# An antibody Fv against a Pedobacter Arm domain protein

This site asks a binder to handle charge and hydrophobic surface together. Its helices mix acidic and basic side chains with leucine and valine, while a nearby loop presents proline and phenylalanine. Covering the nonpolar groups risks taking water away from their charged neighbours without supplying a new partner.

The target is an Arm DNA-binding domain-containing protein from Pedobacter, possibly just one domain of it: MKKHCKLSILFWLWKAKAAKDGKAPIYARLTIDNENVEMSTGRKVLPEFWDNNSKTVKEKGVEGKKTNSHLRDMTVDSERLYTVLQSRYDQIDPGLLKMLYKNPFDQKLKLQWKKKFYPR

The starting Fv: VH: EVQLVESGGGLVRPGRSLRLSCTVSGFIFDLSAMSWVRQAPGKGLEWISFIRSELYGYTKEYAASVKGRFTISRDDSKNIAYLQMNSLKTEDTAVYYCTRGAFGFGASVHNLYFFVWGQGTTVTVSS VL: DIQMTQSPSSLSASVGDRVTITCRTSQDVYSFLAWYQQKPGKAPKLLIFDADDLQTGVPSRFSGSGSGTVFTLTISSLQPEDFAAYYCQQSDDYPLTFGQGTRLEIK

Backbone model:
Amino acid sequence: MKKHCKLSILFWLWKAKAAKDGKAPIYARLTIDNENVEMSTGRKVLPEFWDNNSKTVKEKGVEGKKTNSHLRDMTVDSERLYTVLQSRYDQIDPGLLKMLYKNPFDQKLKLQWKKKFYPR
Amino acid sequence: EVQLVESGGGLVRPGRSLRLSCTVSGFIFDLSAMSWVRQAPGKGLEWISFIRSELYGYTKEYAASVKGRFTISRDDSKNIAYLQMNSLKTEDTAVYYCTRGAFGFGASVHNLYFFVWGQGTTVTVSS
Amino acid sequence: DIQMTQSPSSLSASVGDRVTITCRTSQDVYSFLAWYQQKPGKAPKLLIFDADDLQTGVPSRFSGSGSGTVFTLTISSLQPEDFAAYYCQQSDDYPLTFGQGTRLEIK
């Protein structure tokens, strides 16, 4: 019986990278077992509109709703990809998940994948 | 290494059909969305179609300029993407590139960047 | 459709110059923007994605910035191999659209 760790996805606001307009980028942290990686969501928000308890943008206007919809889409897509990878490989690290989701040509992540998870 | 090789281009008369193929070598073709982008002589780039992976039901999108005339498809067992081009017009004359976007994207078009491009195949539609 | 307008359309510059190319979008595309380089007779090559993320293998003299409707590609010290066409592309909404291109030529 193969054992697969749960994927955890956490959105967070990177306040230190705030732009001149005060908007800070929203990042996703992917965790599998005790390892994590982070990736950009491509969305930015003023810190005053970020709800750190729910990890969402406060629902005001079209822009907040679009951002929250995008965060939900990222969650669904990451979970679907993770489910498929679990059917093909014994161990999945979050670096492989990010590589396949975001940047398939990151040579460092690709080399790590080939070393850890050679497909049969 | 990932490689994309387009084939099937040529000279055809208006109203005729042509089928382009894109052969992909790489380890996760069946999780990738595949796209076609064309470039008319002396012109810029135009996205024309993409097809999602089986995970997303092989759903397809087309630019308005080709919708109803072109059909994108894929054969995951062979790592090939296809573009069936029917009712060709002179304005379809272009270099056609197949491209591979980020893996695992879903319901939205976000993160659909073209990370890998083939060298292109030329389609010329003239009398 | 989201219209993408690049400026300038054409640019002459010398090796060592700092070059900036601007892409303006007809609506907010957040950070879903990429930059491509295309040399004569060759396929485009991805330089920047997500507005400011440098693709692996692209020299660090290339950088991207911006969000919303105005984005820039900067080459900090132009090299001989950088003379090419440059295109921006938005990935916020269907259909995917490209800028009209900027041709960077040697002076």

Every structure and effect on binding described here comes from computation, not experiment. Antibody residues are marked VH or VL and numbered sequentially along each chain; unmarked residues belong to the target. Each design is compared with its parent, the best design up to that point.

## CDR-H3 and the CDR-L1 backbone

V116L in VH is expected to leave affinity for the target intact. VH Val116, at the end of CDR-H3, packs against Phe105 in the target's loop, and leucine does the same. The extra carbon seems to add nothing useful, and valine stays.

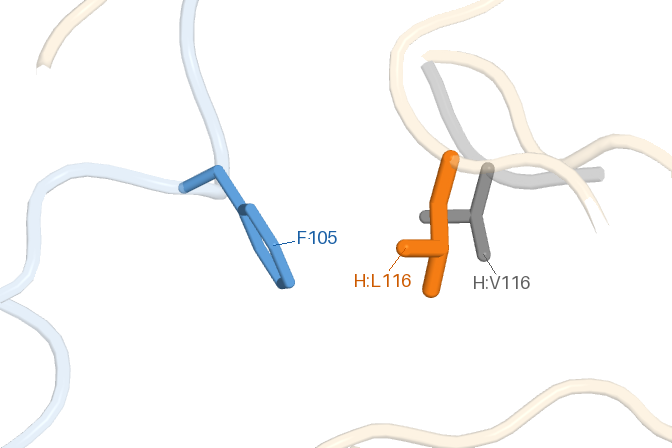
VH V116L beside target Phe105, with the old side chain in gray, the new one in orange and target residues in blue. Dashes in these pictures mark polar contacts in a single prediction; the text follows the consensus of the predictions, so the two can differ.

Carrying VH G104T, the Fv forms a predicted interaction that matches the parent's. The CDR-H3 glycine only grazes Asp77 and Tyr101, and threonine finds no lasting partner. Elsewhere, VL Phe32 loses its packing on Thr41 at no apparent cost. Glycine is retained.

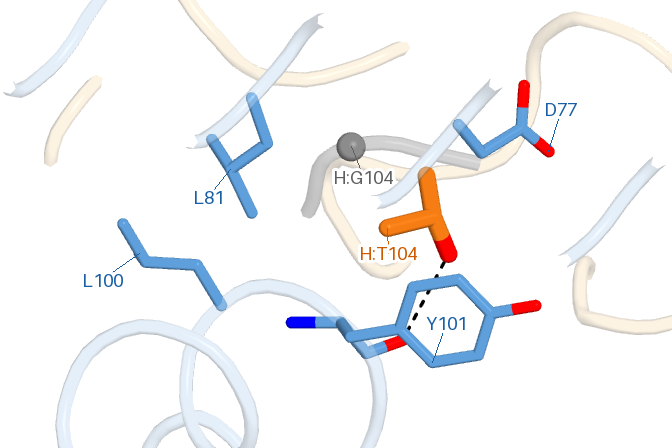
VH G104T with target Asp77, Leu81, Leu100 and Tyr101.

Versus the parent, the VL S31K variant is probably a much weaker binder. VL Ser31, in CDR-L1, rests on Gly42 and shares a backbone-to-backbone hydrogen bond with it. The lysine variant yields no reliable bound structure, so its contacts cannot be read. A long side chain may fit poorly this close to the target backbone, and serine stays.

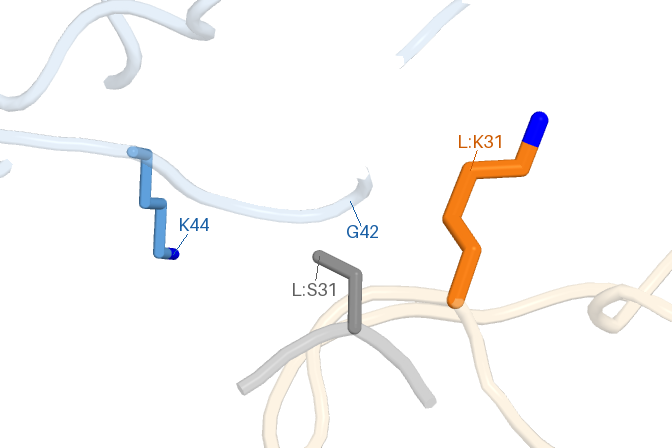
VL S31K with target Gly42 and Lys44.

## CDR-H3, CDR-H2 and the Asp77 helix

Relative to the parent, VH A107L makes the modelled interaction stronger. The CDR-H3 alanine scarcely reaches Asp73 and Asp77. Leucine packs against both and against Val76, while its backbone hydrogen-bonds to Asp77. Filling this stretch of helix surface apparently outweighs the lost packing of VH Ile28 on Leu100 and VL Ser67 on Lys44. This design becomes the parent.

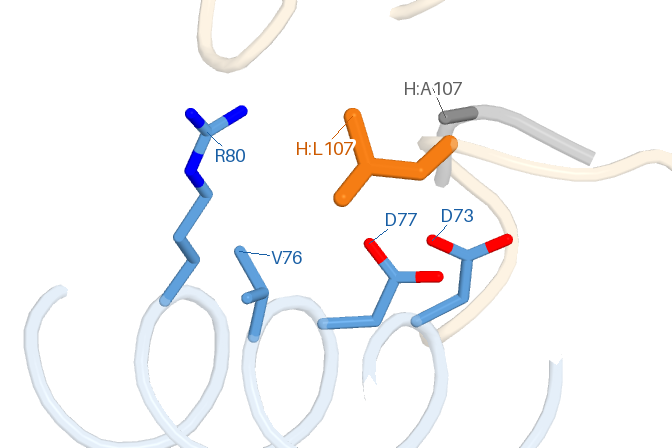
VH A107L with target Asp73, Val76, Asp77 and Arg80.

All told, the VH A102D variant is predicted to bind more weakly. VH Ala102 in CDR-H3 sits against Pro104, whereas aspartate holds no stable contact. A carboxylate is probably a poor replacement for a methyl group facing a proline ring. VH Ile28 regains Leu100, but the mutation is dropped.

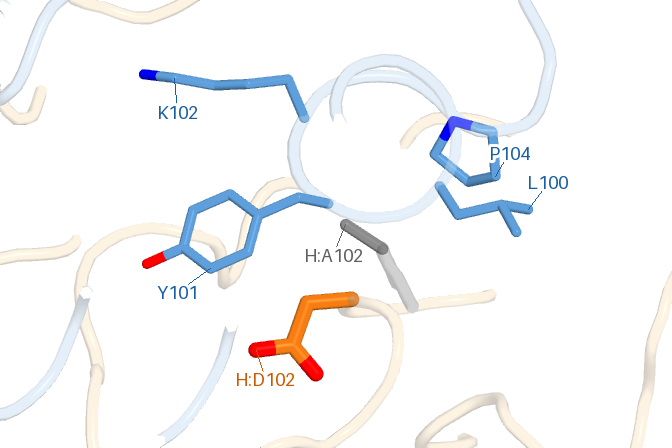
VH A102D with target Leu100, Tyr101, Lys102 and Pro104.

Y56N and L107F together in VH are expected to lower affinity. VH Tyr56 in CDR-H2 hydrogen-bonds to Asp77 and packs on Arg80; asparagine offers only a hydrogen bond to Arg80. Phenylalanine keeps none of the helix contacts of VH Leu107, perhaps because a rigid ring cannot settle where the branched chain does. VH Phe103 also leaves Leu100. Either mutation could be responsible, and neither is kept.

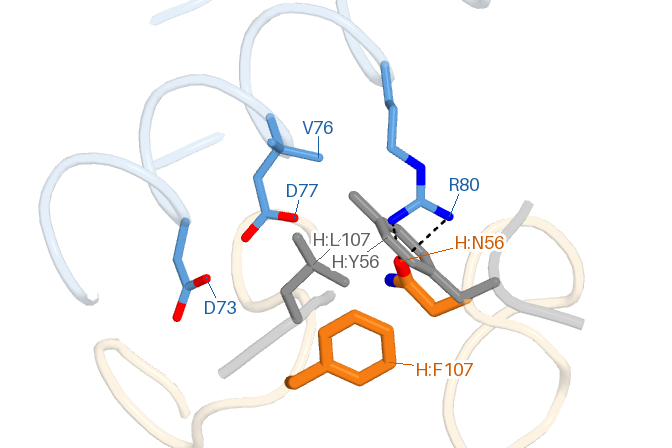
VH L107F and Y56N with target Asp73, Val76, Asp77 and Arg80.

Carrying VH Y56F and G106L, the Fv forms a weaker computed interaction than the parent does. Phenylalanine still lies on Arg80 but lacks the hydroxyl that bonds to Asp77. Leucine packs on Asp77, which the CDR-H3 glycine only brushed, while VH Leu107 loses that packing and VH Phe103 loses Leu100. The pair may crowd the carboxylate while removing one of its polar partners. The parent stands.

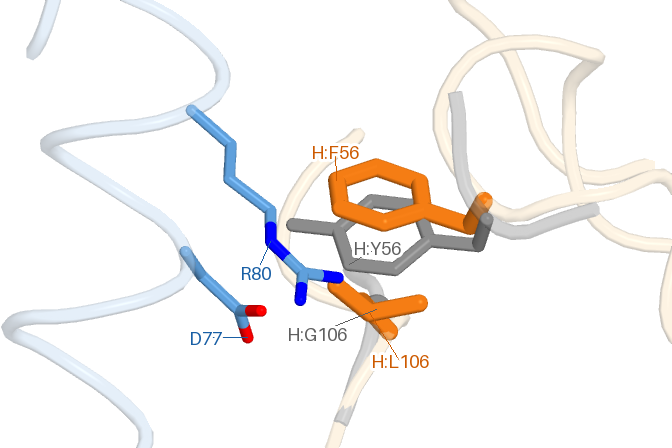
VH Y56F and G106L with target Asp77 and Arg80.

## Around the Asn103 loop

Versus the parent, the VH F115Y variant is probably the weaker binder. Both rings at this CDR-H3 position pack on Asn103 and Pro104, and tyrosine adds a hydrogen bond to the Lys102 backbone. The contacts do not explain the decline, though the hydroxyl may cost more to desolvate than its bond repays. Phenylalanine stays.

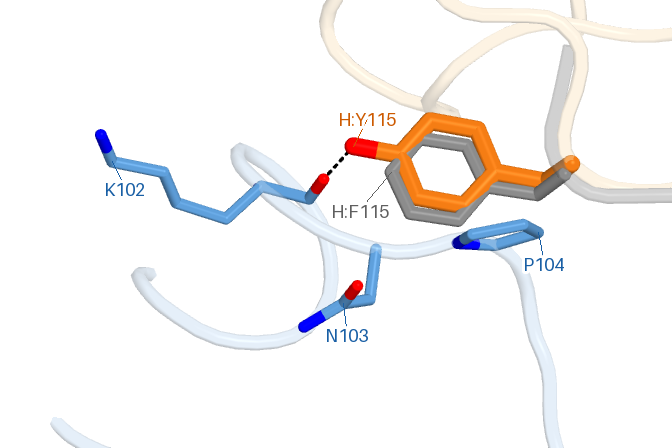
VH F115Y with target Lys102, Asn103 and Pro104.

Relative to the parent, VL F49D weakens the predicted interaction. The framework phenylalanine covers Asn103, while aspartate makes no persistent contact. VH Phe103 also loses its packing on Leu100 and Pro104, suggesting that the VL ring helps seat the target's loop against CDR-H3. The mutation is discarded.

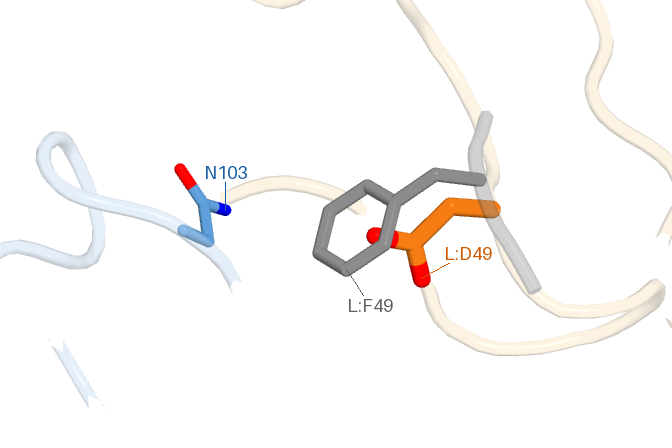
VL F49D beside target Asn103.

All told, the variant with VH A102L and G106H is expected to bind more weakly. Leucine contacts Lys102 in place of the Pro104 that alanine touched. Histidine adds a backbone hydrogen bond to Asp77, but VH Leu107 stops packing there, as it did alongside G106L. Extra bulk may displace useful contacts at either position, and both mutations are dropped.

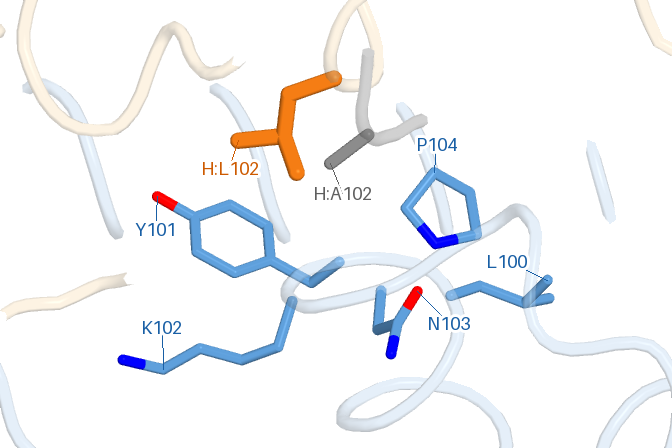
VH A102L with target Leu100, Tyr101, Lys102, Asn103 and Pro104.

## The flanks of CDR-H3 and the His70 patch

G101S and H110R together in VH are expected to raise affinity. Glycine lightly touches Pro104, and serine lightly touches Phe105. Arginine keeps histidine's packing on His70, but gives up the hydrogen bond and brings positive charge near Arg43. The gain may instead lie elsewhere in CDR-H3: VH Gly104 forms a backbone-to-backbone hydrogen bond with Tyr101, VH Ala102 reaches Lys102, and VH Phe115 trades Pro104 for Phe105. Neither mutation can be credited alone, and both enter the new parent.

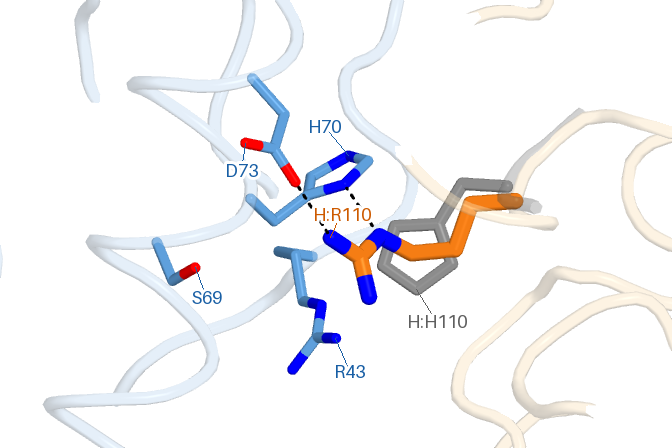
VH H110R with target Arg43, Ser69, His70 and Asp73.

Carrying VH S101L, the Fv forms a far weaker modelled interaction than its parent. Leucine loses even serine's faint contact with Phe105. The VH Gly104 bond to Tyr101 disappears, as does the packing of VH Leu107 on Asp77 and VH Phe27 on Trp113. Such scattered losses suggest that this position needs a small residue to preserve the shape of CDR-H3. Serine stays.

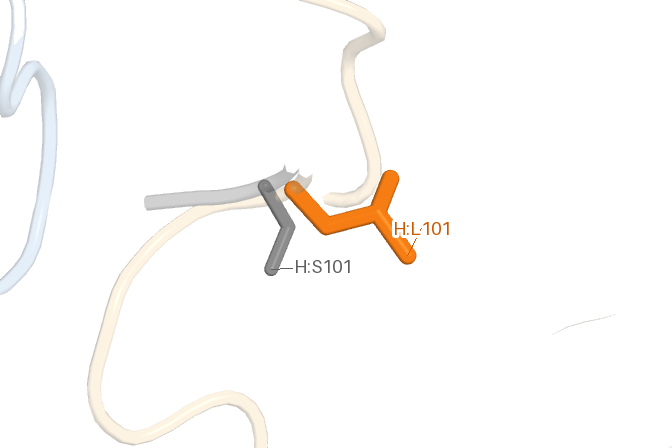
VH S101L, with no target residue close enough to be drawn.

Versus the parent, the VL F32Y variant is probably the stronger binder. The CDR-L1 ring keeps its packing on Gly42 and His70, and tyrosine adds hydrogen bonds to Arg43, His70 and the Thr41 backbone. Unlike the hydroxyl tried at VH position 115, this one has several polar partners, which plausibly repay its burial. The design becomes the parent.

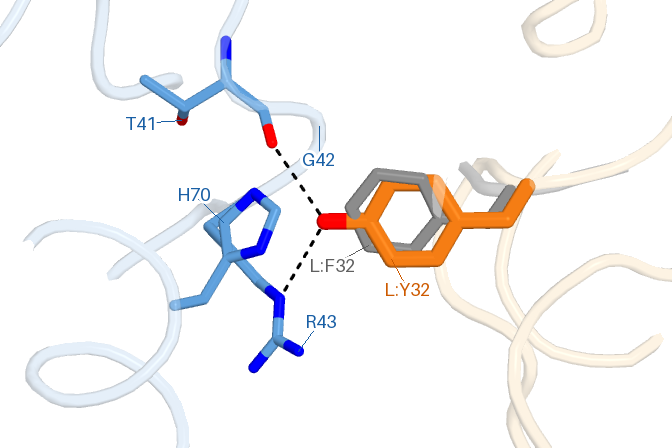
VL F32Y with target Thr41, Gly42, Arg43 and His70.

## Contacts across both variable domains

Relative to the parent, VH I28R with VL S31Q makes the predicted interaction much weaker. VH Ile28 in CDR-H1 packs on Trp113, whereas arginine loses that contact and approaches the like charge of Arg88. Glutamine presses on Gly42, which serine now only grazes, and VL Tyr32 loses its packing on His70. Repulsion and crowding may both contribute, and neither mutation is kept.

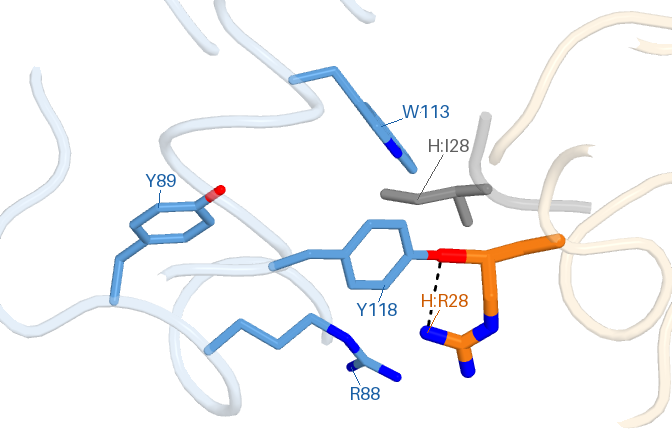
VH I28R with target Arg88, Tyr89, Trp113 and Tyr118.

All told, the variant with VH Y56N and F115I is computed to bind far more weakly. Asparagine again exchanges tyrosine's Asp77 bond and Arg80 packing for a hydrogen bond to Arg80. Isoleucine contacts Asn103 and Pro104, where phenylalanine covered Asn103 and Phe105. The Fv shifts on the target, gaining some contacts but pulling VH Arg100 off Phe105 and VH Leu31 off Val84. Removing two aromatic anchors at once may unseat it, and the parent stands.

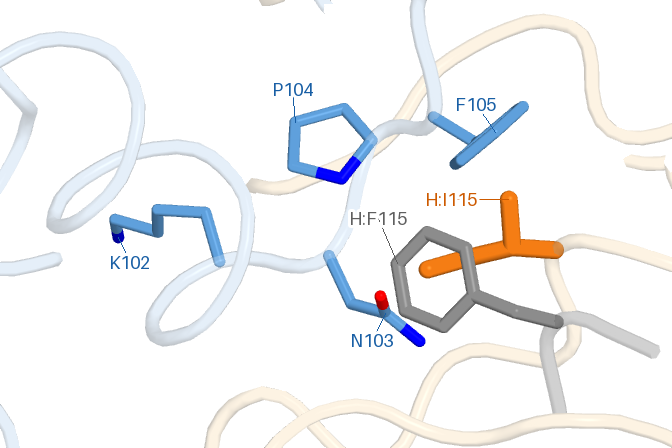
VH F115I with target Lys102, Asn103, Pro104 and Phe105.

## What the site wants from a binder

The best design combines VH G101S, A107L and H110R with VL F32Y. It has a confidently modelled interface and is predicted to bind far more strongly than the starting Fv.

Its sequence: VH: EVQLVESGGGLVRPGRSLRLSCTVSGFIFDLSAMSWVRQAPGKGLEWISFIRSELYGYTKEYAASVKGRFTISRDDSKNIAYLQMNSLKTEDTAVYYCTRSAFGFGLSVRNLYFFVWGQGTTVTVSS VL: DIQMTQSPSSLSASVGDRVTITCRTSQDVYSYLAWYQQKPGKAPKLLIFDADDLQTGVPSRFSGSGSGTVFTLTISSLQPEDFAAYYCQQSDDYPLTFGQGTRLEIK

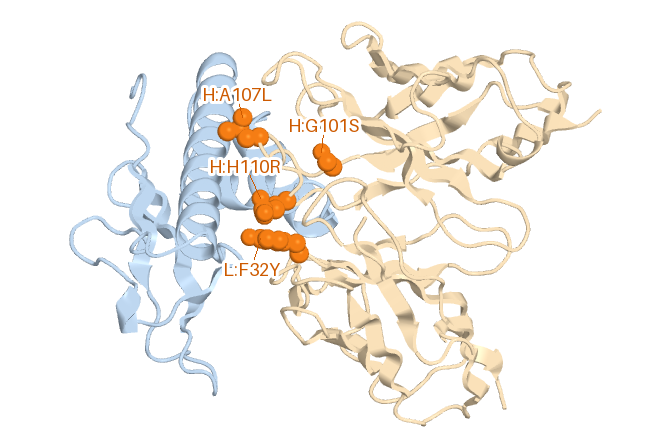
The whole final complex, with the target in pale blue, the Fv in pale orange and side chains that differ from the start as orange spheres.

On the Asp77 helix, the predictions favor leucine at VH 107 for packing. They also support a hydrogen-bonding tyrosine at VH 56, although it was replaced only in double mutants. The polar patch of Thr41, Arg43 and His70 suits tyrosine at VL 32. Serine at VH 101 and arginine at VH 110 are supported as a pair.

The stretch from Leu100 to Phe105 is best matched by nonpolar side chains and backbone hydrogen bonds. The models keep phenylalanine at VH 103, VH 115 and VL 49, alanine at VH 102, and either valine or leucine at VH 116. Salt bridges from VH Asp30 to Arg88 and VL Asp50 to Lys102 persist, but are untested.

The predictions disfavor long side chains at VL 31, bulk at VH 101, and aspartate in place of nonpolar contacts with the target's loop. Paired mutations also caution against enlarging VH 102 or 106 and placing positive charge near Arg88. Even an added hydrogen bond can be unfavorable, as at VH 115, so each polar group needs surroundings that repay its burial.